# Fitting a nanobody to antibiotic biosynthesis monooxygenase

How does a binder grip a surface that is both charged and greasy? This site on antibiotic biosynthesis monooxygenase spans helices and a neighbouring loop, mixing acidic and basic side chains with methionines, prolines and alanines. Charges need partners or water, while nonpolar surfaces favor a close fit.

Target sequence: MFIVHVDFDVAPQDRPHALAVLRMEVEDVRALPGCRSFAPYPDPANPSRISIVHEWETTEAFAAYAASEAFARSGEELRPLMTAPPSSRRFDATLIEDRA

Starting nanobody: QVQLQESGGGLVQAGGSLRLSCAASGSISSFILMGWYRQAPGKEREFVATISRGGRTVYADSVKGRFTISRDNAKNTVYLQMNSLKPEDTAVYYCAVRQLRGGSYYGGKRYWGQGTQVTVSS

Predicted complex (target, then binder):
């Protein structure tokens, strides 16, 4: 399983706008082949921070998303709001346990 | 420099409609985002609606379904159609654009218009 954590900052007054952009893409991204989850979050302790956690069956599925129109459109709308380049941490992971 | 000229504000009764216009100096195809913000007395300026260069629109939850943003490239103009207006929509409405500068990939320069007053009476 391929996991990606994306983190970036916007001016605090721009965060509602950035989240609105991401909400518009959520259903389309979750419908892409091999997408297991795609979840944007505001950081409650840092009013500038948005985090996106997404999970893919394969690195190829993630690469197809990164080449998609949904990715390109979100990037065009989000990059002007970002105060610095985003960070992207990527993991090759095996599910060990799924318990409540 | 980028110059923005808003028009179309005014006084209207609740339930009414207004159409705001924003004429830009230069081709609007050079702007990566164009949009409308508003500021009520004693409050911070807030996002209302944006339209991207590709035509994708984004709305604040408070106006979704009532307001429509659009653009006319031939006239270099962005519009905000405001329907079903409420007293809480009373504010100064600002046109804004964002343009990437100097090859910067992030933090595009934001330019503001002078604002147009919208007043919705109950």
């Amino acid at each position: 399983m391929f996991i990606v954590h994306v983190d970036f900052d916007v001016a605090p007054q721009d965060r509602p706008h950035a989240l609105a952009v991401l909400r518009m893409e959520v259903e389309d991204v979750r419908a892409l082949p091999g997408c297991r989850s795609f979840a944007p979050y505001p950081d409650p302790a840092n009013p500038s921070r948005i985090s996106i956690v997404h999970e893919w069956e394969t690195t190829e599925a993630f690469a197809a998303y990164a080449a998609s129109e949904a990715f390109a459109r979100s990037g065009e709308e989000l990059r002007p709001l970002m105060t610095a380049p985003p960070s992207s941490r990527r993991f090759d992971a095996t599910l060990i346990e799924d318990r409540a | 420099q980028v110059q923005l000229q808003e028009s179309g504000g005014g006084l209207v009764q609740a339930g009414g409609s207004l159409r705001l216009s924003c004429a830009a100096s230069g081709s609007i195809s050079s702007f990566i985002l164009m949009g409308w913000y508003r500021q009520a007395p004693g409050k911070e300026r807030e996002f209302v609606a944006t339209i991207s260069r590709g035509g994708r629109t984004v709305y604040a939850d408070s106006v979704k379904g009532r307001f429509t943003i659009s653009r006319d490239n031939a006239k270099n103009t962005v519009y905000l159609q405001m329907n079903s207006l409420k007293p809480e929509d009373t504010a100064v409405y600002y046109c804004a654009v964002r343009q990437l500068r100097g090859g910067s990939y992030y933090g595009g320069k934001r330019y503001w218009g002078q604002g147009t007053q919208v007043t919705v009476s109950s």

Numbering is sequential along each chain, without an antibody numbering scheme. All structures and binding effects here are computed, so however believable they seem, none has been measured.

Each candidate mutates the current lead, initially the starting nanobody. Mutations always belong to the binder.

## T50->S and S52->D

Q: How would you categorise T50->S with S52->D: affinity-enhancing, reducing or neutral?

A: Predicted to be neutral, so the lead stays. In CDR2, serine keeps threonine's hydrogen bond to target H17 but loses its packing there. Aspartate still rests against target E77, placing negative charge near that residue and E76, yet the pair shows no clear penalty.

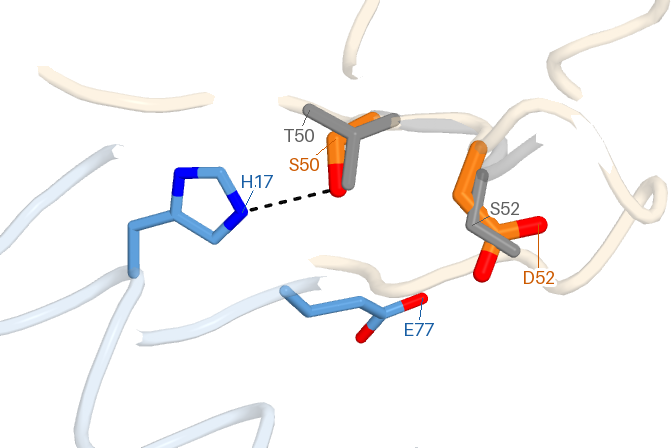
S52->D and T50->S beside target H17 and E77, with old side chains gray, new ones orange and target residues blue. In every panel, a dashed line is a polar contact in that particular model; the text goes by what most predictions agree on, which may be fewer bonds.

## V58->S and Y106->W

Q: Thinking about V58->S and Y106->W for the binder. Worth it?

A: Probably not; binding is predicted to fall sharply. In the lead, V58 in CDR2 covers target A20, V21 and M24, while Y106 in CDR3 lies across target R79, M82, A84, P85 and P86. The candidate cannot be placed reliably. Polar serine or bulky tryptophan could each spoil a nonpolar fit.

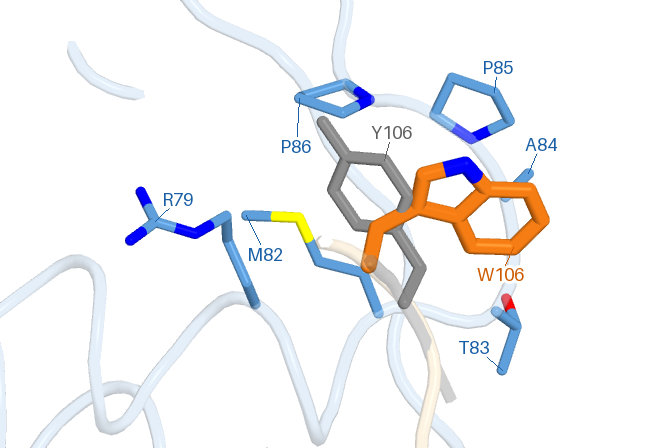
Y106->W with target R79, M82 and the loop through P86.

## I32->G, G107->F and G108->E

Q: Are I32->G, G107->F and G108->E an upgrade over the current lead?

A: No, a predicted downgrade. Glycine removes the packing of CDR1's I32 on target P80. In CDR3, F107 retains backbone hydrogen bonds to target R79 and M82 and adds packing on M82 and T83, while E108 gains a backbone bond to P80. Losing isoleucine, or losing flexible CDR3 glycines, may outweigh these additions.

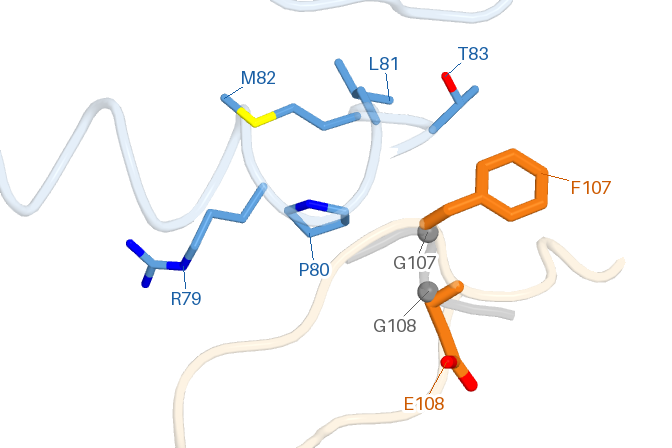
G107->F and G108->E alongside target R79 through T83.

## R53->K, Y105->H and Y106->G

Q: Would you kindly tell me whether R53->K, Y105->H and Y106->G improve on the current lead?

A: No, they are a predicted step backward. Lysine, though positive, fails to keep the salt bridge from CDR2's R53 to target E76. Histidine trades Y105's hydrogen bond and packing with target R79 for packing on A84 and P85. Glycine gives up Y106's broad coverage, and binder G107 loses its bond to target R79.

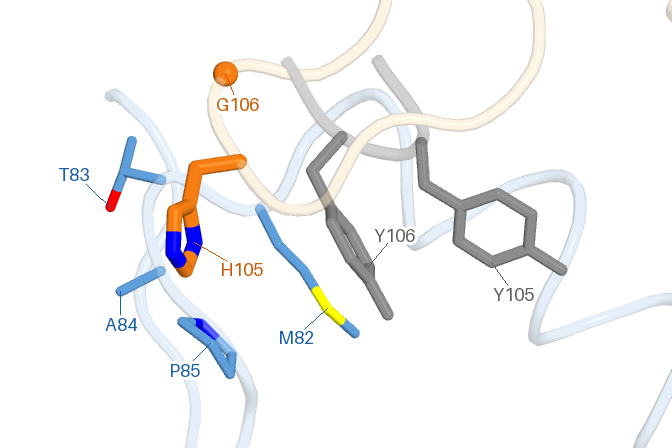
Y106->G and Y105->H near target M82 through P85, with the old binder overlaid on the new pose.

## L33->V and R53->Q

Q: Could you help me understand how L33->V and R53->Q affect recognition of the target?

A: Recognition is predicted to suffer. L33 in CDR1 packs against target E77 and P80, whereas the shorter valine only grazes H17 and E77. Neutral glutamine forfeits the salt bridge to target E76. Either loss could explain the decline.

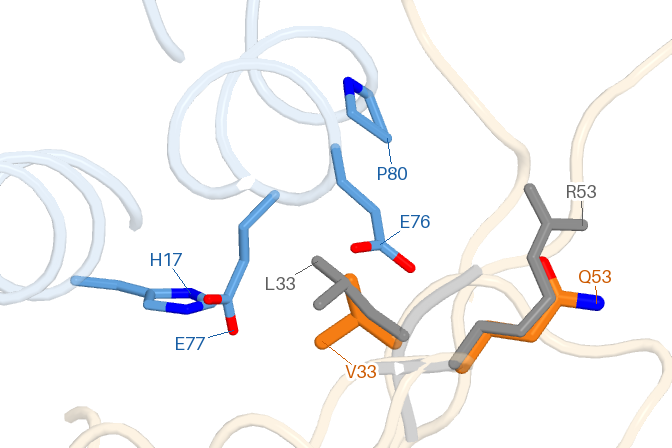
L33->V and R53->Q with target H17, E76, E77 and P80.

## R56->H, Y106->R and G108->I

Q: Is the combination R56->H, Y106->R and G108->I an upgrade?

A: No, a large predicted downgrade, with no trustworthy pose. The lead's R56 in CDR2 pairs with target E25 and lies along M24, R73 and E77, despite sharing R73's charge. Histidine is shorter and mostly uncharged. Arginine at 106 might repel target R79, and isoleucine might crowd target P80, which G108 only brushes.

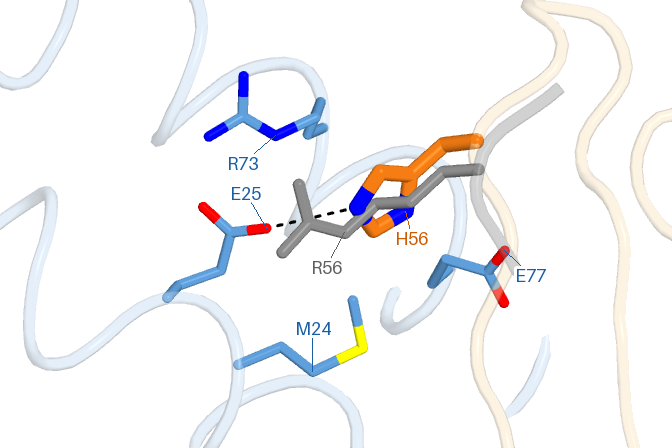
R56->H with target M24, E25, R73 and E77.

## S52->I and R98->H

Q: Where do S52->I and R98->H belong: affinity-enhancing, reducing or neutral?

A: Neutral, by prediction, and the lead is unchanged. Isoleucine touches target E77 as serine did. CDR3's R98 had a salt bridge to target D14, a hydrogen bond to P80's backbone and packing on L81; histidine merely packs on P80. Binder G107 also loses its bond to target R79. The contacts do not explain why this costs so little.

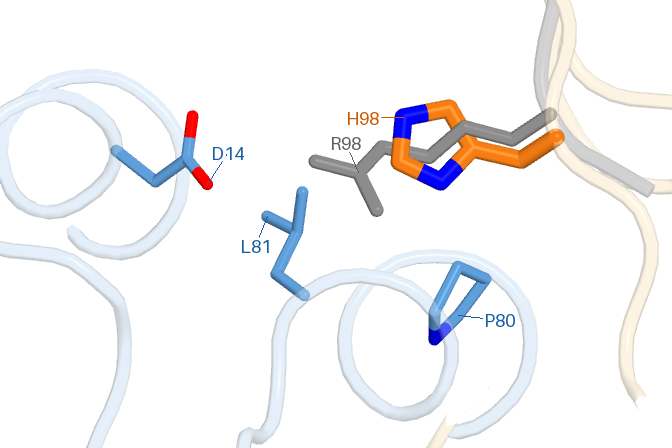
R98->H near target D14, P80 and L81.

## T50->Q and V58->Q

Q: Considering T50->Q and V58->Q. Worth it?

A: Probably not; a steep fall in binding is predicted, and no dependable pose emerges. Glutamine may be too long to reproduce T50's hydrogen bond to target H17, and too polar for the target's A20, V21 and M24 patch. Both polar replacements for V58 accompany large losses, though neither comes alone.

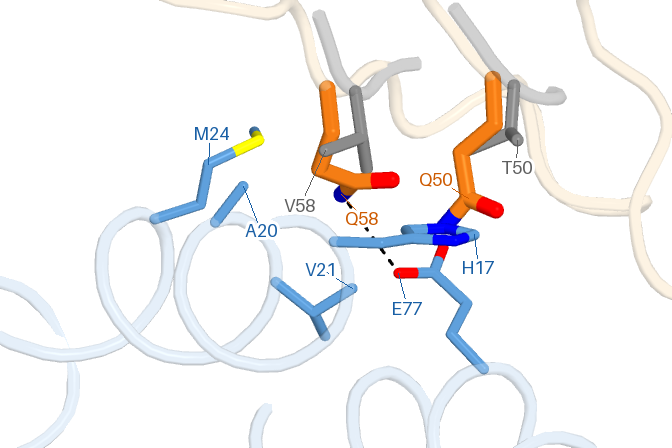
V58->Q and T50->Q with target H17, A20, V21, M24 and E77.

## R98->V and G107->L

Q: Do R98->V and G107->L upgrade the current lead for binding?

A: No, the prediction is a downgrade. Valine abandons arginine's contacts and scarcely reaches target P80. Leucine packs on target T83 and keeps the backbone bond to M82, but loses that to R79. Binder framework residue Y37 gains a hydrogen bond to target D14, apparently too little compensation.

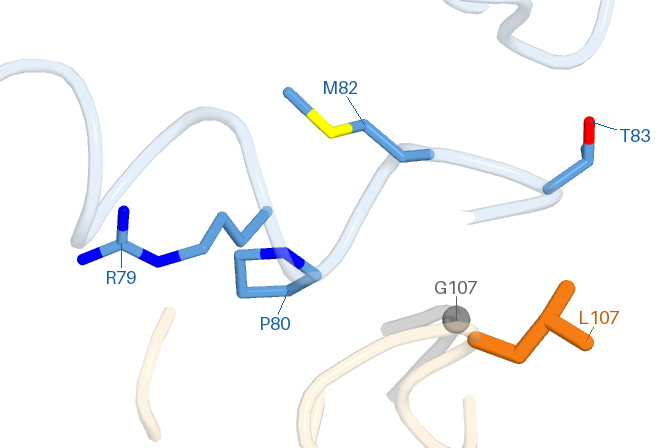
G107->L beside target R79, P80, M82 and T83.

## L33->Y, T50->S and Y105->P

Q: Would you kindly say whether L33->Y, T50->S and Y105->P improve on the current lead?

A: Yes, a predicted improvement, and all three carry forward in the new lead. Where leucine packed on target E77 and P80, tyrosine reaches H17, E77 and L81 and hydrogen-bonds to E77's backbone. S50 retains both bonding and packing with target H17. P105 keeps packing on target R79 without tyrosine's hydrogen bond. The wider reach of Y33 plausibly helps, as might proline stiffening CDR3, but neither is tested alone.

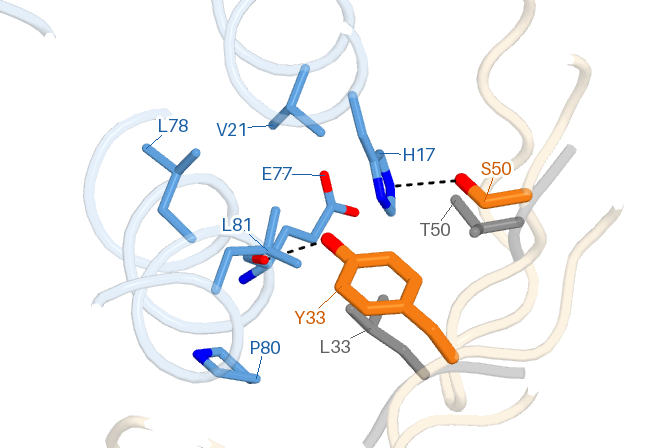
L33->Y and T50->S among target H17, V21, E77, L78, P80 and L81.

## Y59->F and Y106->M

Q: I wonder how Y59->F and Y106->M affect recognition of the target?

A: The modelled recognition suffers. Position 59 in CDR2 is marginal: tyrosine skims target A20 and R23, phenylalanine only A20. Methionine at 106 keeps target M82, A84 and P85 but misses R79 and P86. Binder P105 also leaves target R79, and binder G107 loses its bond to target M82. Losing the ring at 106 seems the likelier cause.

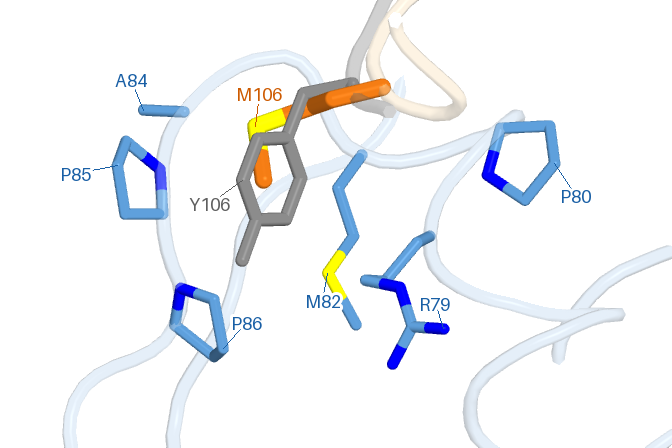
Y106->M with target R79, P80, M82, A84, P85 and P86.

## V58->I, G107->T and G108->N

Q: Is the set V58->I, G107->T and G108->N an upgrade?

A: No, a computed downgrade. Isoleucine preserves valine's packing and adds target H17. However, T107 loses the backbone bond to target M82, and binder R98 and L100 stop packing on target P80. N108 packs on P80 and still bonds to its backbone, though no longer through its own backbone. A disturbed CDR3 may mask any benefit from isoleucine.

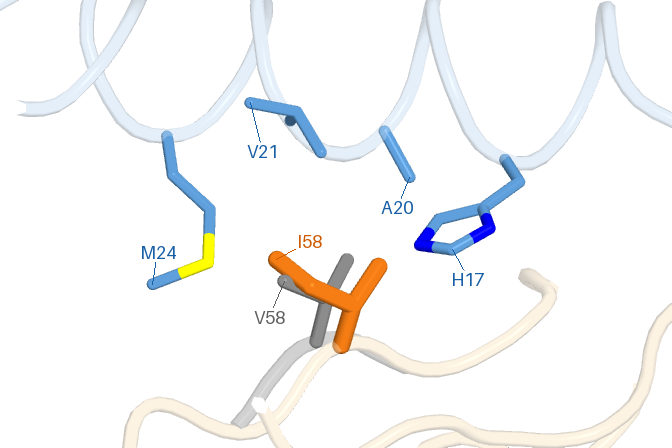
V58->I against target H17, A20, V21 and M24.

## R98->Q, P105->Y and Y106->W

Q: Would you class R98->Q, P105->Y and Y106->W as affinity-enhancing, reducing or neutral?

A: Strongly affinity-reducing, as predicted. Glutamine keeps arginine's contacts with target P80 but loses D14 and L81. The restored Y105 packs on target R79 and P86, while tryptophan at 106 gives up both and adds T83. Both candidates containing W106 fare much worse, suggesting a poor fit, although other mutations accompany it each time.

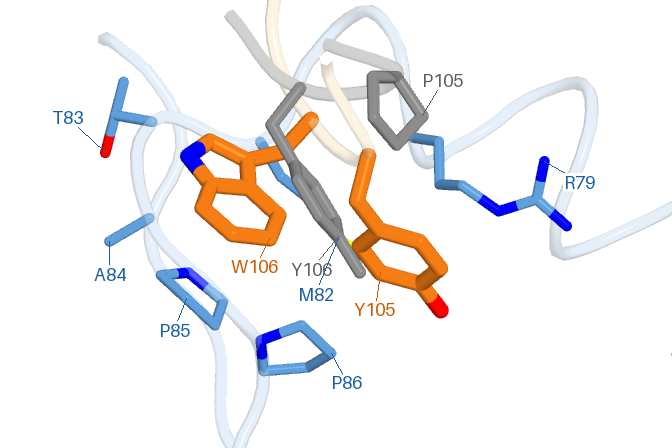
Y106->W and P105->Y with target R79, M82 and the loop through P86.

## Y33->F, G107->N and R110->L

Q: Thinking about Y33->F, G107->N and R110->L. Worth it?

A: Not for binding; little change is expected, and the lead stands. Phenylalanine keeps packing on target H17 and E77 but loses L81 and the hydrogen bond. Leucine removes the salt bridge from CDR3's R110 to target D14. Asparagine keeps the bond to target M82, packs on T83 and bonds to T83's backbone, perhaps offsetting those losses.

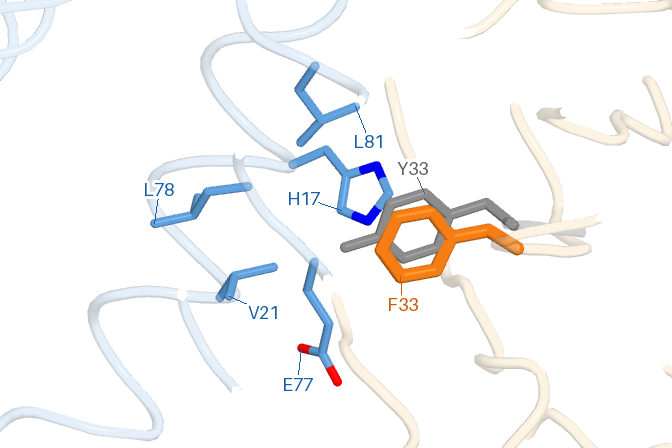
Y33->F with target H17, V21, E77, L78 and L81.

## S30->G and G107->N

Q: Are S30->G and G107->N an upgrade over the current lead?

A: No, a predicted sideways move, and neither is kept. Position 30 in CDR1 makes no lasting contact as serine or glycine. N107 adds a backbone bond to target P80 and packing on T83 while retaining M82, and binder S52 picks up target E77. Extra contacts do not guarantee a better prediction.

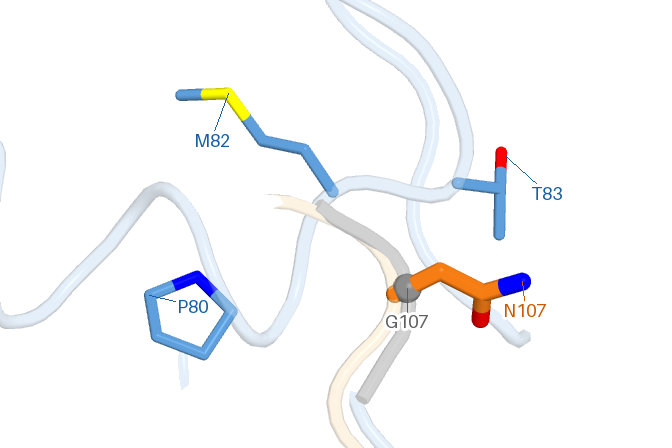
G107->N near target P80, M82 and T83.

## G107->N and G108->A

Q: Would you kindly let me know whether G107->N with G108->A improves on the current lead?

A: Yes, an improvement is predicted, and both are kept. N107 again bonds to the backbones of target P80 and M82 and packs on T83. A108 preserves glycine's backbone bond to P80 and adds packing there, while binder R98 stops packing on target P80 and binder R56 on target E77. Since the other N107 candidates are neutral, alanine's small methyl group may make the difference, alone or together with asparagine.

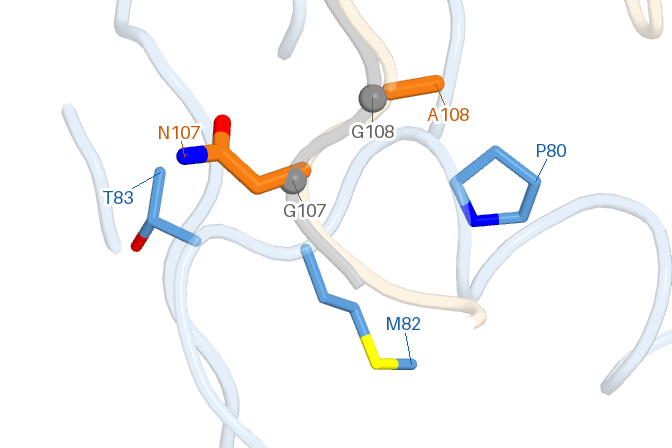
G107->N and G108->A beside target P80, M82 and T83.

## What this target wants from a binder

The best design carries L33->Y, T50->S, Y105->P, G107->N and G108->A. It is predicted to bind far better than the start, with a confidently modelled interface.

Final nanobody: QVQLQESGGGLVQAGGSLRLSCAASGSISSFIYMGWYRQAPGKEREFVASISRGGRTVYADSVKGRFTISRDNAKNTVYLQMNSLKPEDTAVYYCAVRQLRGGSPYNAKRYWGQGTQVTVSS

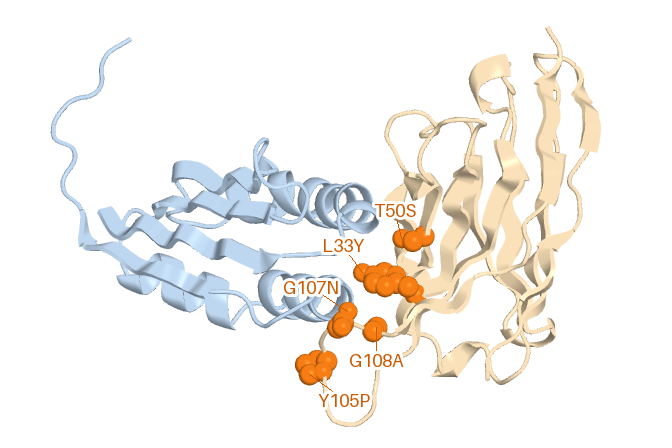
The whole final complex, with the target pale blue, the binder pale orange and side chains that differ from the start as orange spheres.

Against the target's helices, the predictions favor an aromatic residue at binder position 33, a small hydroxyl side chain at 50 for target H17, and nonpolar V58 over target A20, V21 and M24. Along the target's R79 to P86 stretch, they favor binder P105 and Y106, followed by N107 and A108 making backbone hydrogen bonds. Binder I32 and L100 add packing on target P80.

Complementary charges complete the modelled interface: binder R56 meets target E25 and E77, binder D61 meets target R23, and binder R98 and R110 meet target D14. Each of those last two arginines is replaced in a neutral candidate, so neither looks indispensable.

The predictions discourage replacing Y106, making position 58 polar, shrinking 32 or 33, and disrupting CDR3's backbone bonds. Candidates replacing R53 or R56 also fare worse. Because mutations always come in groups, these preferences remain inferences about individual positions.